The target is a YCII-related domain-containing protein from Bacteroidota.

Target sequence: MKKLLLVILLTGFAIASYAQDQREFSYTEGDTTYVMKRYVFMLLNKGETRSQDSTEAAKIQEQHLAHLNKLSEMGKLIVAGPFEEGGDHRGLLIFDVATVEEALKLEAEDPAVKTGRLSMEAFFWWGAKGTVIR

Starting nanobody, numbered sequentially along the chain like the target: QVQLVESGGGLVQPGGSLRLSCAASRSPSLFWSMGWYRQAPGKERESVASHDMSEGDAYADSVKGRFTISRDNAKNTVYLQMNSLKPEDTAVYYCTTYDYVNLRESWGQGTQVTVSS

Every structure and outcome here reflects a computed prediction of the interface, and none comes from a laboratory measurement.

## Variant 1: positions 58 and 98

After A58Y/Y98W, how well does the nanobody bind? Better than the starting design, by prediction, so this variant becomes the incumbent.

In CDR2, the binder's A58 only grazes the target, whereas tyrosine rests against the target's helical residues S54, T55 and A58. In CDR3, W98 keeps the tyrosine's hydrogen bond to the backbone of target L65 and extends its packing from L65 to L68. The larger side chains plausibly bury more surface, outweighing a lost hydrogen bond from framework K64 to target S54.

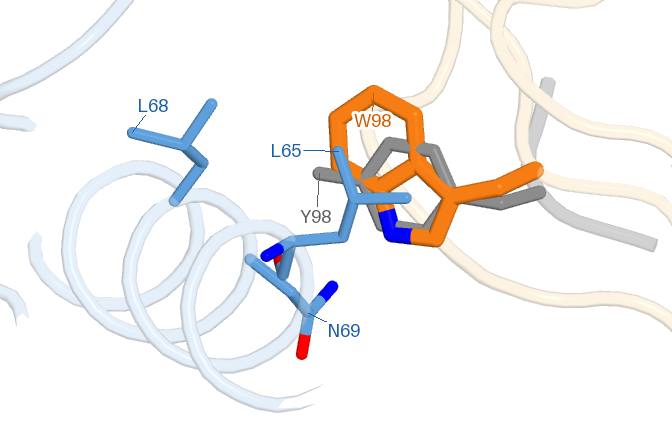
Y98W beside target L65, L68 and N69, with the old side chain gray, the new one orange and target residues blue. Dashes in these pictures mark polar contacts in a single prediction; the discussion ignores those that don't recur across predictions.

## Variant 2: positions 54, 100 and 102

Does S54E/Y100F/N102S leave binding unchanged? No, predicted binding goes up, and this variant becomes the incumbent.

The binder's E54 keeps serine's backbone hydrogen bond to target R90, adds packing and a salt bridge there, and hydrogen-bonds to target Q61. Its neighbor E55 loses salt bridges to target R50 and R90. F100 settles onto target strand residues G81 and P82, which tyrosine only skimmed, while position 102 still just brushes target S72. Charge pairing and closer ring packing could both contribute.

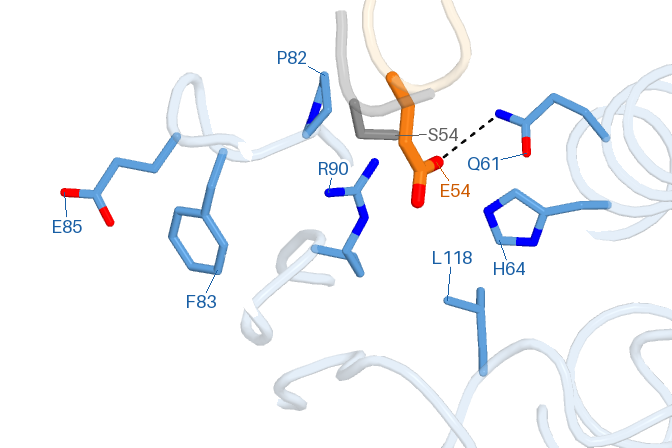
S54E among target residues including Q61, H64 and R90.

## Variant 3: positions 53, 55 and 58

Would M53L/E55Q/Y58Q make the binder better? Probably not; it looks far worse than the incumbent.

L53 gains packing on target P82, but neutral Q55 turns the salt bridge with target R117 into a hydrogen bond. Q58 makes only glancing contact where tyrosine lay against the helix, and binder F100 and L103 lose some packing too. The missing ring is a plausible cost, though these substitutions cannot be judged separately.

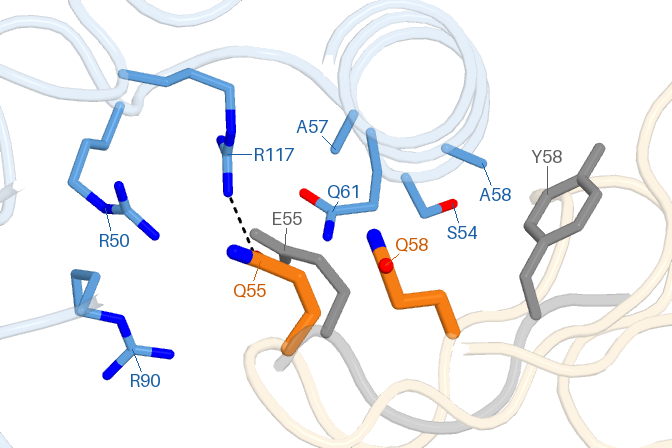
E55Q and Y58Q with target S54, A58, Q61 and R117.

## Variant 4: positions 33 and 55

After S33F/E55L, how well does this binder bind? Probably less well than the incumbent.

In CDR1, F33 packs against target L65, which serine hardly reached. L55 gives up the salt bridge to target R117 and lies against target A57 as well as Q61, while binder E54 loses its backbone hydrogen bond to target R90. The added hydrophobic contact brings no net gain, and either substitution could be responsible.

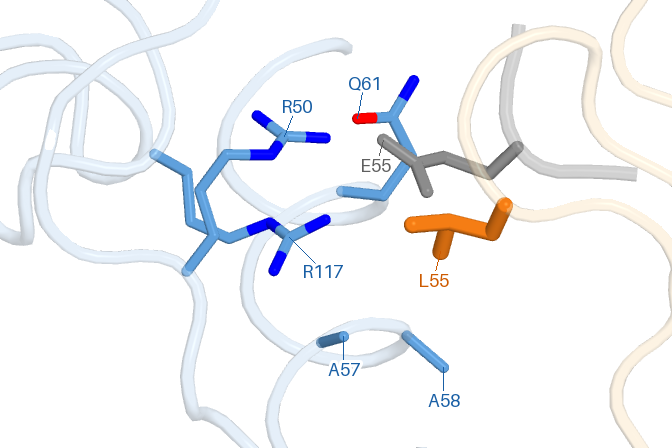
E55L near target A57, Q61 and R117.

## Variant 5: positions 32 and 103

Does W32Y/L103A leave binding unchanged? No, predicted binding falls sharply, and no reliable bound arrangement emerges.

In the incumbent, CDR1 residue W32 spans the target's helical L65 and L68 and its strand from A80 to P82. CDR3 residue L103 rests on target S72, L77, I78 and V79. Both replacements are smaller, so the binder may lose too much hydrophobic surface at once.

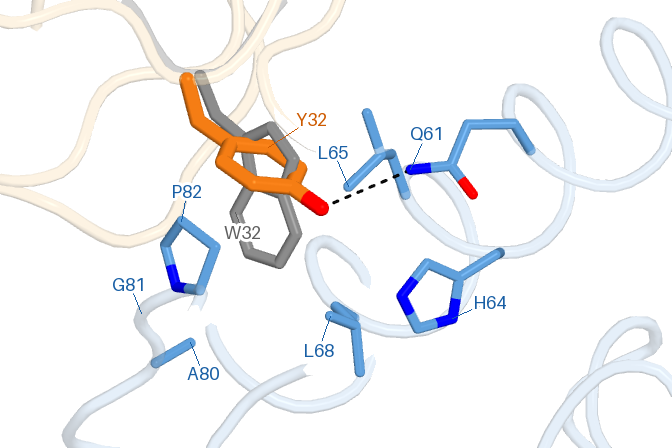
The site of W32Y, with target L65, L68, A80, G81 and P82.

## Variant 6: positions 52, 58 and 103

Would D52G/Y58I/L103S improve the binder? Probably not; it looks worse.

Glycine removes the CDR2 side chain that hydrogen-bonds to and packs against target Q61. I58 retains packing only on target S54, and S103 trades leucine's hydrophobic contacts for a faint touch on target N69. The binder shifts, gaining some backbone hydrogen bonds but losing the links from its Y37 to target E62 and from its E54 to R90's charge. Trimming several supports together probably explains the movement.

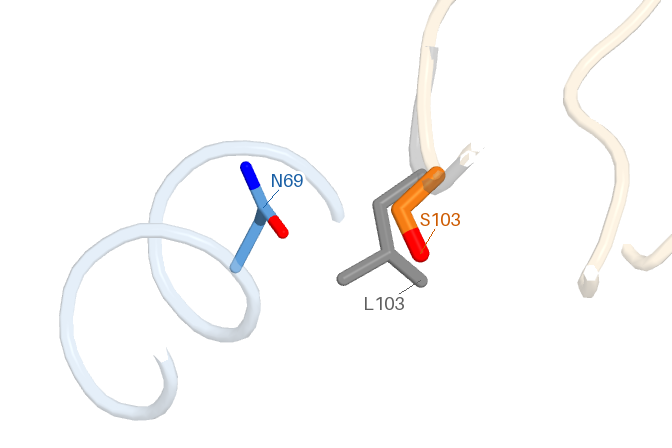
L103S near target N69, with the old binder laid onto the new pose.

## Variant 7: positions 58 and 100

After Y58K/F100L, how does the binder fare? It is expected to bind less well.

K58 packs only against target A58, giving up S54 and T55. L100 merely skims the target strand where phenylalanine sat on G81 and P82. Glycine leaves the backbone exposed and proline offers a ring, so a flat aromatic face may suit this surface better than branched leucine.

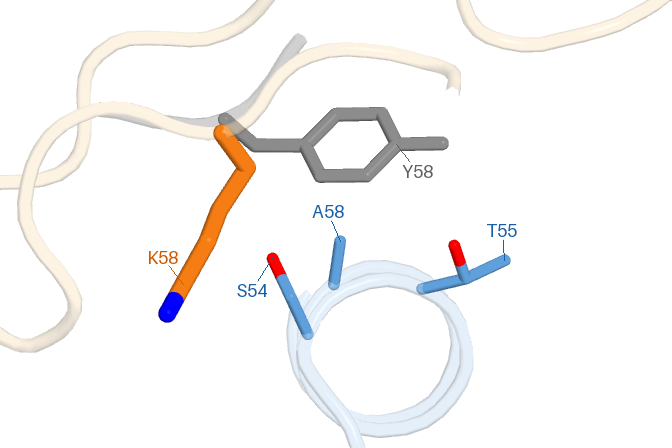
Y58K beside target S54, T55 and A58.

## Variant 8: positions 33 and 53

Does S33V/M53V leave binding as it was? No, computed binding goes down.

V33 adds packing on target L65, and V53 loses methionine's marginal contact with target P82. Binder L103 exchanges target I78 for A80. These small changes do not clearly explain the decline.

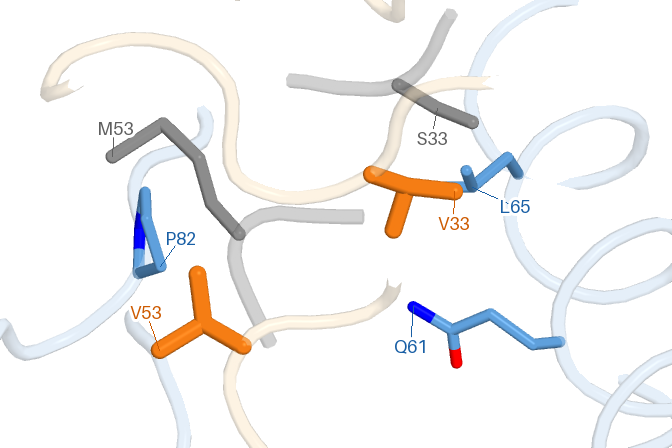
S33V and M53V with target Q61, L65 and P82.

## Variant 9: positions 54, 98 and 103

Would E54G/W98R/L103K make a better binder? Probably not; it looks far worse, with no dependable placement on the target.

Glycine removes the carboxylate that pairs with target R90 and hydrogen-bonds to Q61. R98 and K103 put positive charges where the incumbent has hydrophobic side chains against target L65 and L68, and L77 to V79. Burying charge on such surfaces is generally costly, but without a trustworthy structure the cause remains an inference.

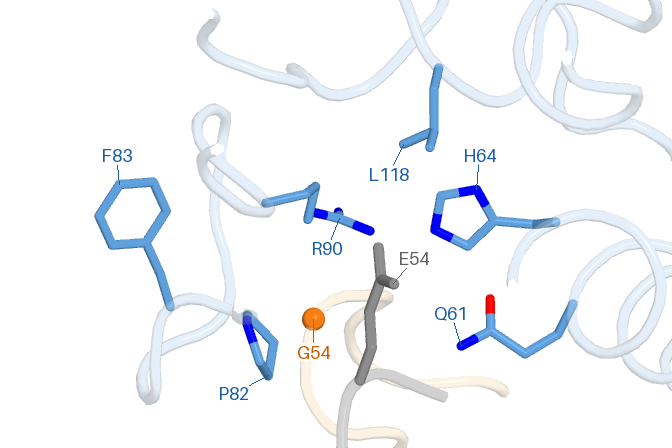
The site of E54G, with target Q61, H64 and R90.

## Variant 10: positions 103, 104 and 105

After L103E/R104P/E105Q, how well does the binder hold on? Probably less well than before.

E103 keeps none of leucine's packing, P104 cannot form arginine's salt bridge with target E73, and Q105 loses even a faint contact with target N69. Binder W98 also loses its hold on target L68 and the L65 backbone. E55 regains salt bridges to target R50 and R90 as E54 loses its own, which apparently cannot offset a loosened CDR3.

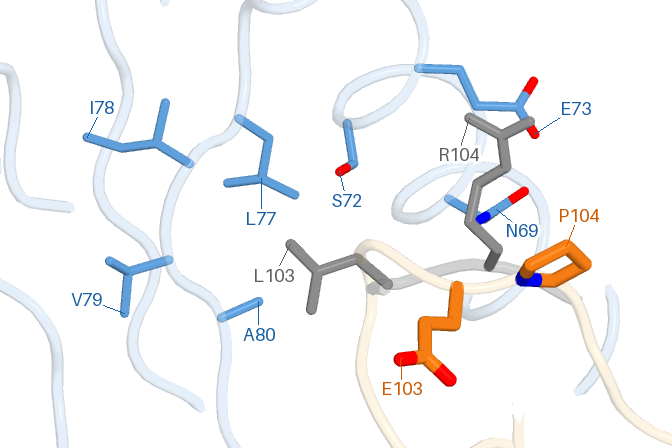
L103E and R104P with target N69, S72, E73 and L77 to A80.

## Variant 11: positions 58 and 98

Does Y58V/W98R leave binding unchanged? No, predicted binding drops steeply.

V58 reaches only target A58. R98 still lies against target L65 and adds A66, but loses L68 and the hydrogen bond to L65's backbone. Binder F100 and L103 also shed packing, and the salt bridge to target R90 passes from E54 to E55. Both aromatic residues introduced in variant 1 are gone, which supports their value as a pair.

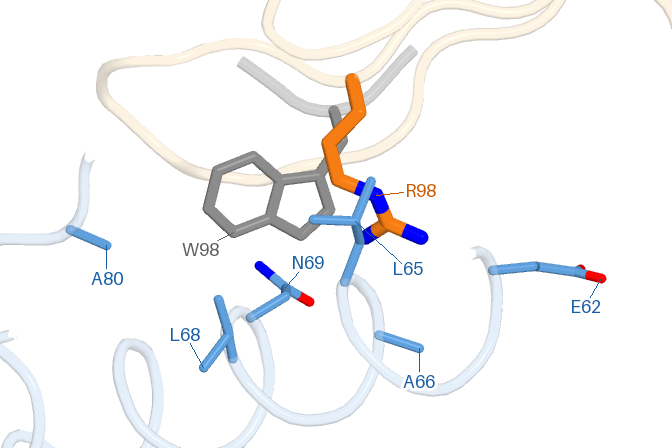
W98R among target L65, A66, L68 and N69.

## Variant 12: positions 52, 100 and 105

Would D52L/F100A/E105Q strengthen binding? Probably not; the prediction is worse.

L52 still packs on target Q61 but cannot hydrogen-bond to it through its side chain. A100 is too short to cover target G81 and P82, and Q105 only grazes target E62. Again E55 takes over the salt bridge to target R90 and adds R50. The lost hydrogen bond and ring are the likeliest costs.

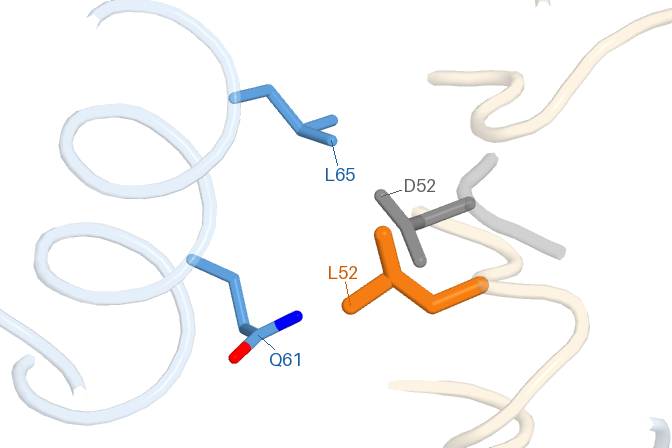
D52L beside target Q61 and L65.

## Variant 13: positions 58 and 102

After Y58I/S102P, how well does this binder bind? Probably far less well than the incumbent.

I58 moves off target S54 and T55, packing on A58 and Q61. P102 loses only a slight contact with target S72, but proline restricts the backbone and may distort CDR3. Consistent with that, W98 loses its hydrogen bond to target L65. Binder E54 also lets go of target R90's side chain, and new salt bridges elsewhere do not compensate.

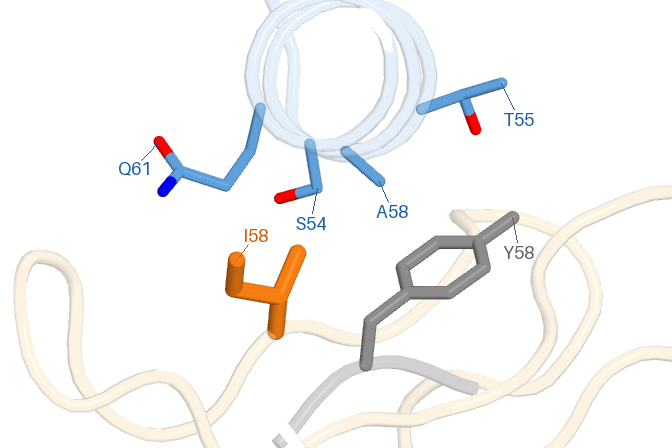
Y58I with target S54, T55, A58 and Q61.

## Variant 14: positions 52, 104 and 105

Does D52N/R104Y/E105T leave binding unchanged? No, modelled binding weakens.

N52 keeps the packing on target Q61 without aspartate's hydrogen bond. Y104 replaces the salt bridge to target E73 with a hydrogen bond and packs on N69 and E73, while T105 hydrogen-bonds to target N69. These new polar contacts may gain little because they compete with water, leaving the loss at Q61 uncompensated.

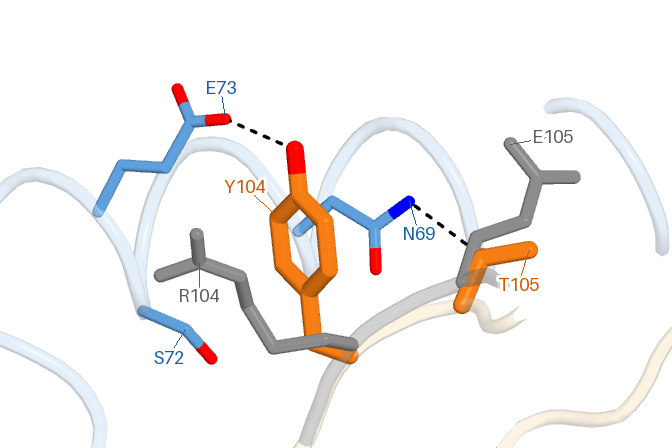
R104Y and E105T with target N69, S72 and E73.

## Variant 15: positions 33 and 58

Would S33N/Y58H make the binder better? Probably not; it looks worse.

N33 presses a polar side chain against hydrophobic target L65. The smaller ring of H58 keeps target T55 and A58 but loses S54, and binder E54 loses its backbone hydrogen bond to target R90. Either a poorer fit at 58 or crowding at 33 could account for the result.

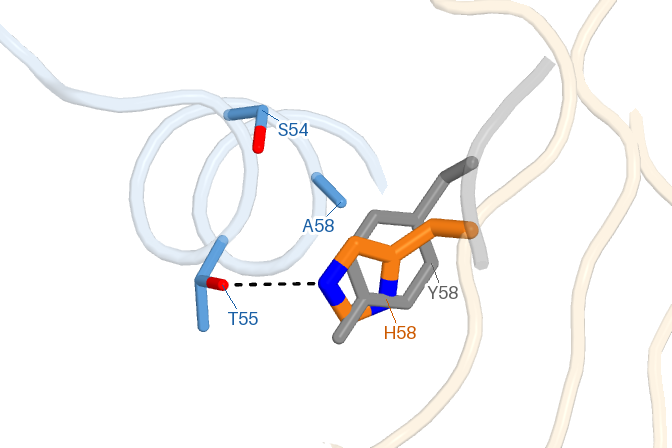
Y58H beside target S54, T55 and A58.

## Variant 16: positions 55, 104 and 105

After E55L/R104K/E105F, how well does the binder bind? Probably better than before, and this variant becomes the incumbent.

F105 lies against target E62, L65 and A66, where glutamate had only brushed N69. L55 packs on target A57 and Q61. The salt bridges to target R117 and E73 both disappear, with K104 making only light contact, and binder E54 loses its backbone hydrogen bond to target R90.

E55L makes the same contacts in variant 4, which fares worse, so its partners evidently matter. The new ring at 105 is the most plausible gain, although no variant isolates it.

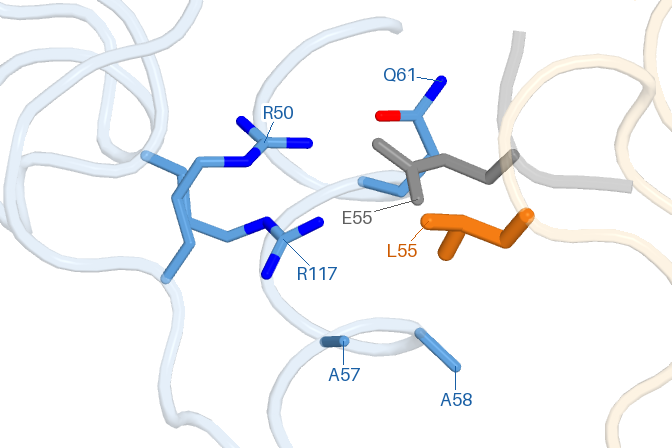
E55L with target A57, Q61 and R117.

## Variant 17: positions 33, 103 and 105

Does S33T/L103R/F105Y leave binding unchanged? No, predicted binding falls far below the incumbent's.

T33 packs on target Q61, whereas serine brushed L65. R103 keeps the backbone hydrogen bond to target N69 but moves its packing from S72 to N69, and Y105 loses target A66. The binder shifts, breaking Y37's hydrogen bond to target E62 and E54's salt bridge to target R90. The added charge or hydroxyl may disturb CDR3's fit, though T33 could also contribute.

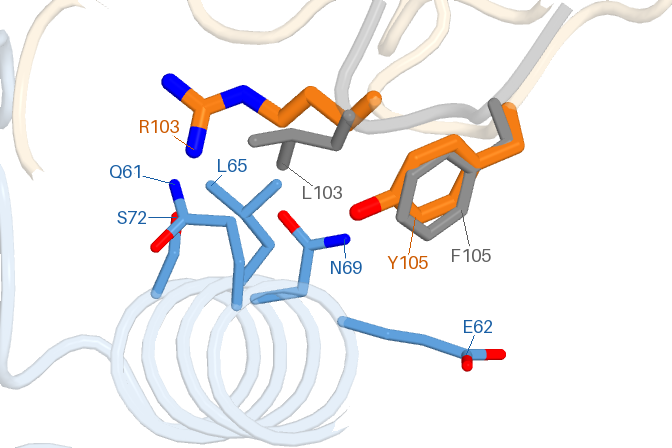
L103R and F105Y near target E62, L65, N69 and S72, with the old binder laid onto the new pose.

## Variant 18: positions 52 and 105

Would D52I/F105G improve the binder? Probably not; it looks far worse, and no convincing complex is predicted.

Isoleucine cannot supply aspartate's hydrogen bond to target Q61, and glycine removes the ring covering target E62, L65 and A66. Losing supports in both CDR2 and CDR3 is probably too much.

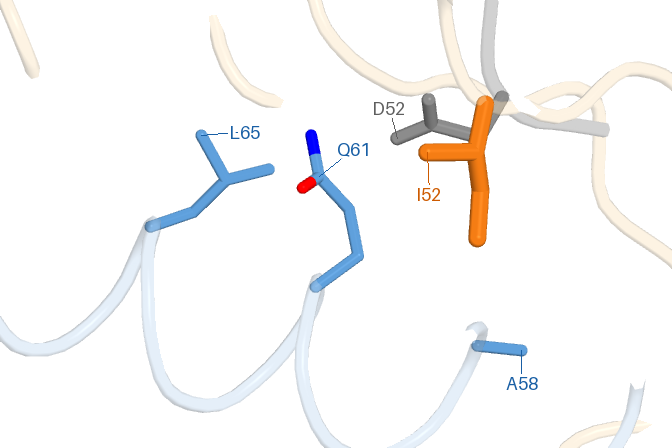
The site of D52I, with target A58, Q61 and L65.

## What this target wants

The best design overall is variant 16, carrying S54E/E55L/A58Y/Y98W/Y100F/N102S/R104K/E105F. It is predicted to bind far better than the starting nanobody, with moderate confidence in its interface.

Final sequence: QVQLVESGGGLVQPGGSLRLSCAASRSPSLFWSMGWYRQAPGKERESVASHDMELGDYYADSVKGRFTISRDNAKNTVYLQMNSLKPEDTAVYYCTTWDFVSLKFSWGQGTQVTVSS

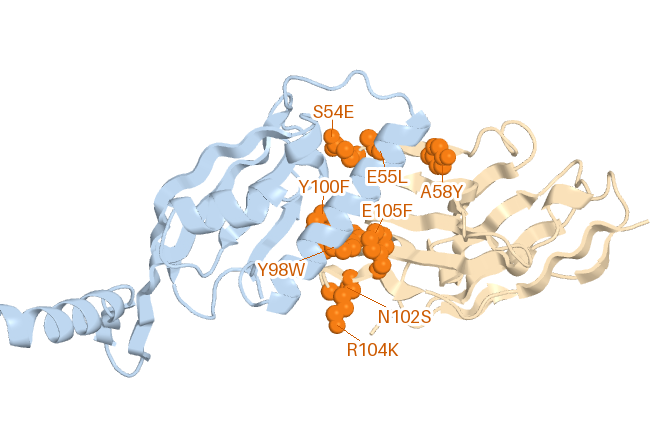
The final complex, with the target pale blue, the binder pale orange and side chains that differ from the start shown as orange spheres.

Every variant combines substitutions, so preferences at single positions are inferences. The predictions favor broad aromatic packing on the target's helical surface: binder Y58 on target S54, T55 and A58, W98 on L65, L68 and N69, and F105 on E62, L65 and A66. Binder W32 and F100 cover the target strand around P82. Leucine suits position 103, against target S72, and is accommodated at 55, against target A57 and Q61.

The favored polar anchors are binder D52 with target Q61, E54 with R90, and framework Y37 with E62. Salt bridges from binder positions 55 and 104 appear dispensable when packing improves.

The predictions argue against shrinking the aromatic residues, placing a charge at 98 or 103, replacing D52, enlarging the binder's S33, or putting proline into CDR3. Extra hydrogen bonds and salt bridges do not rescue variants that give up the main packing contacts.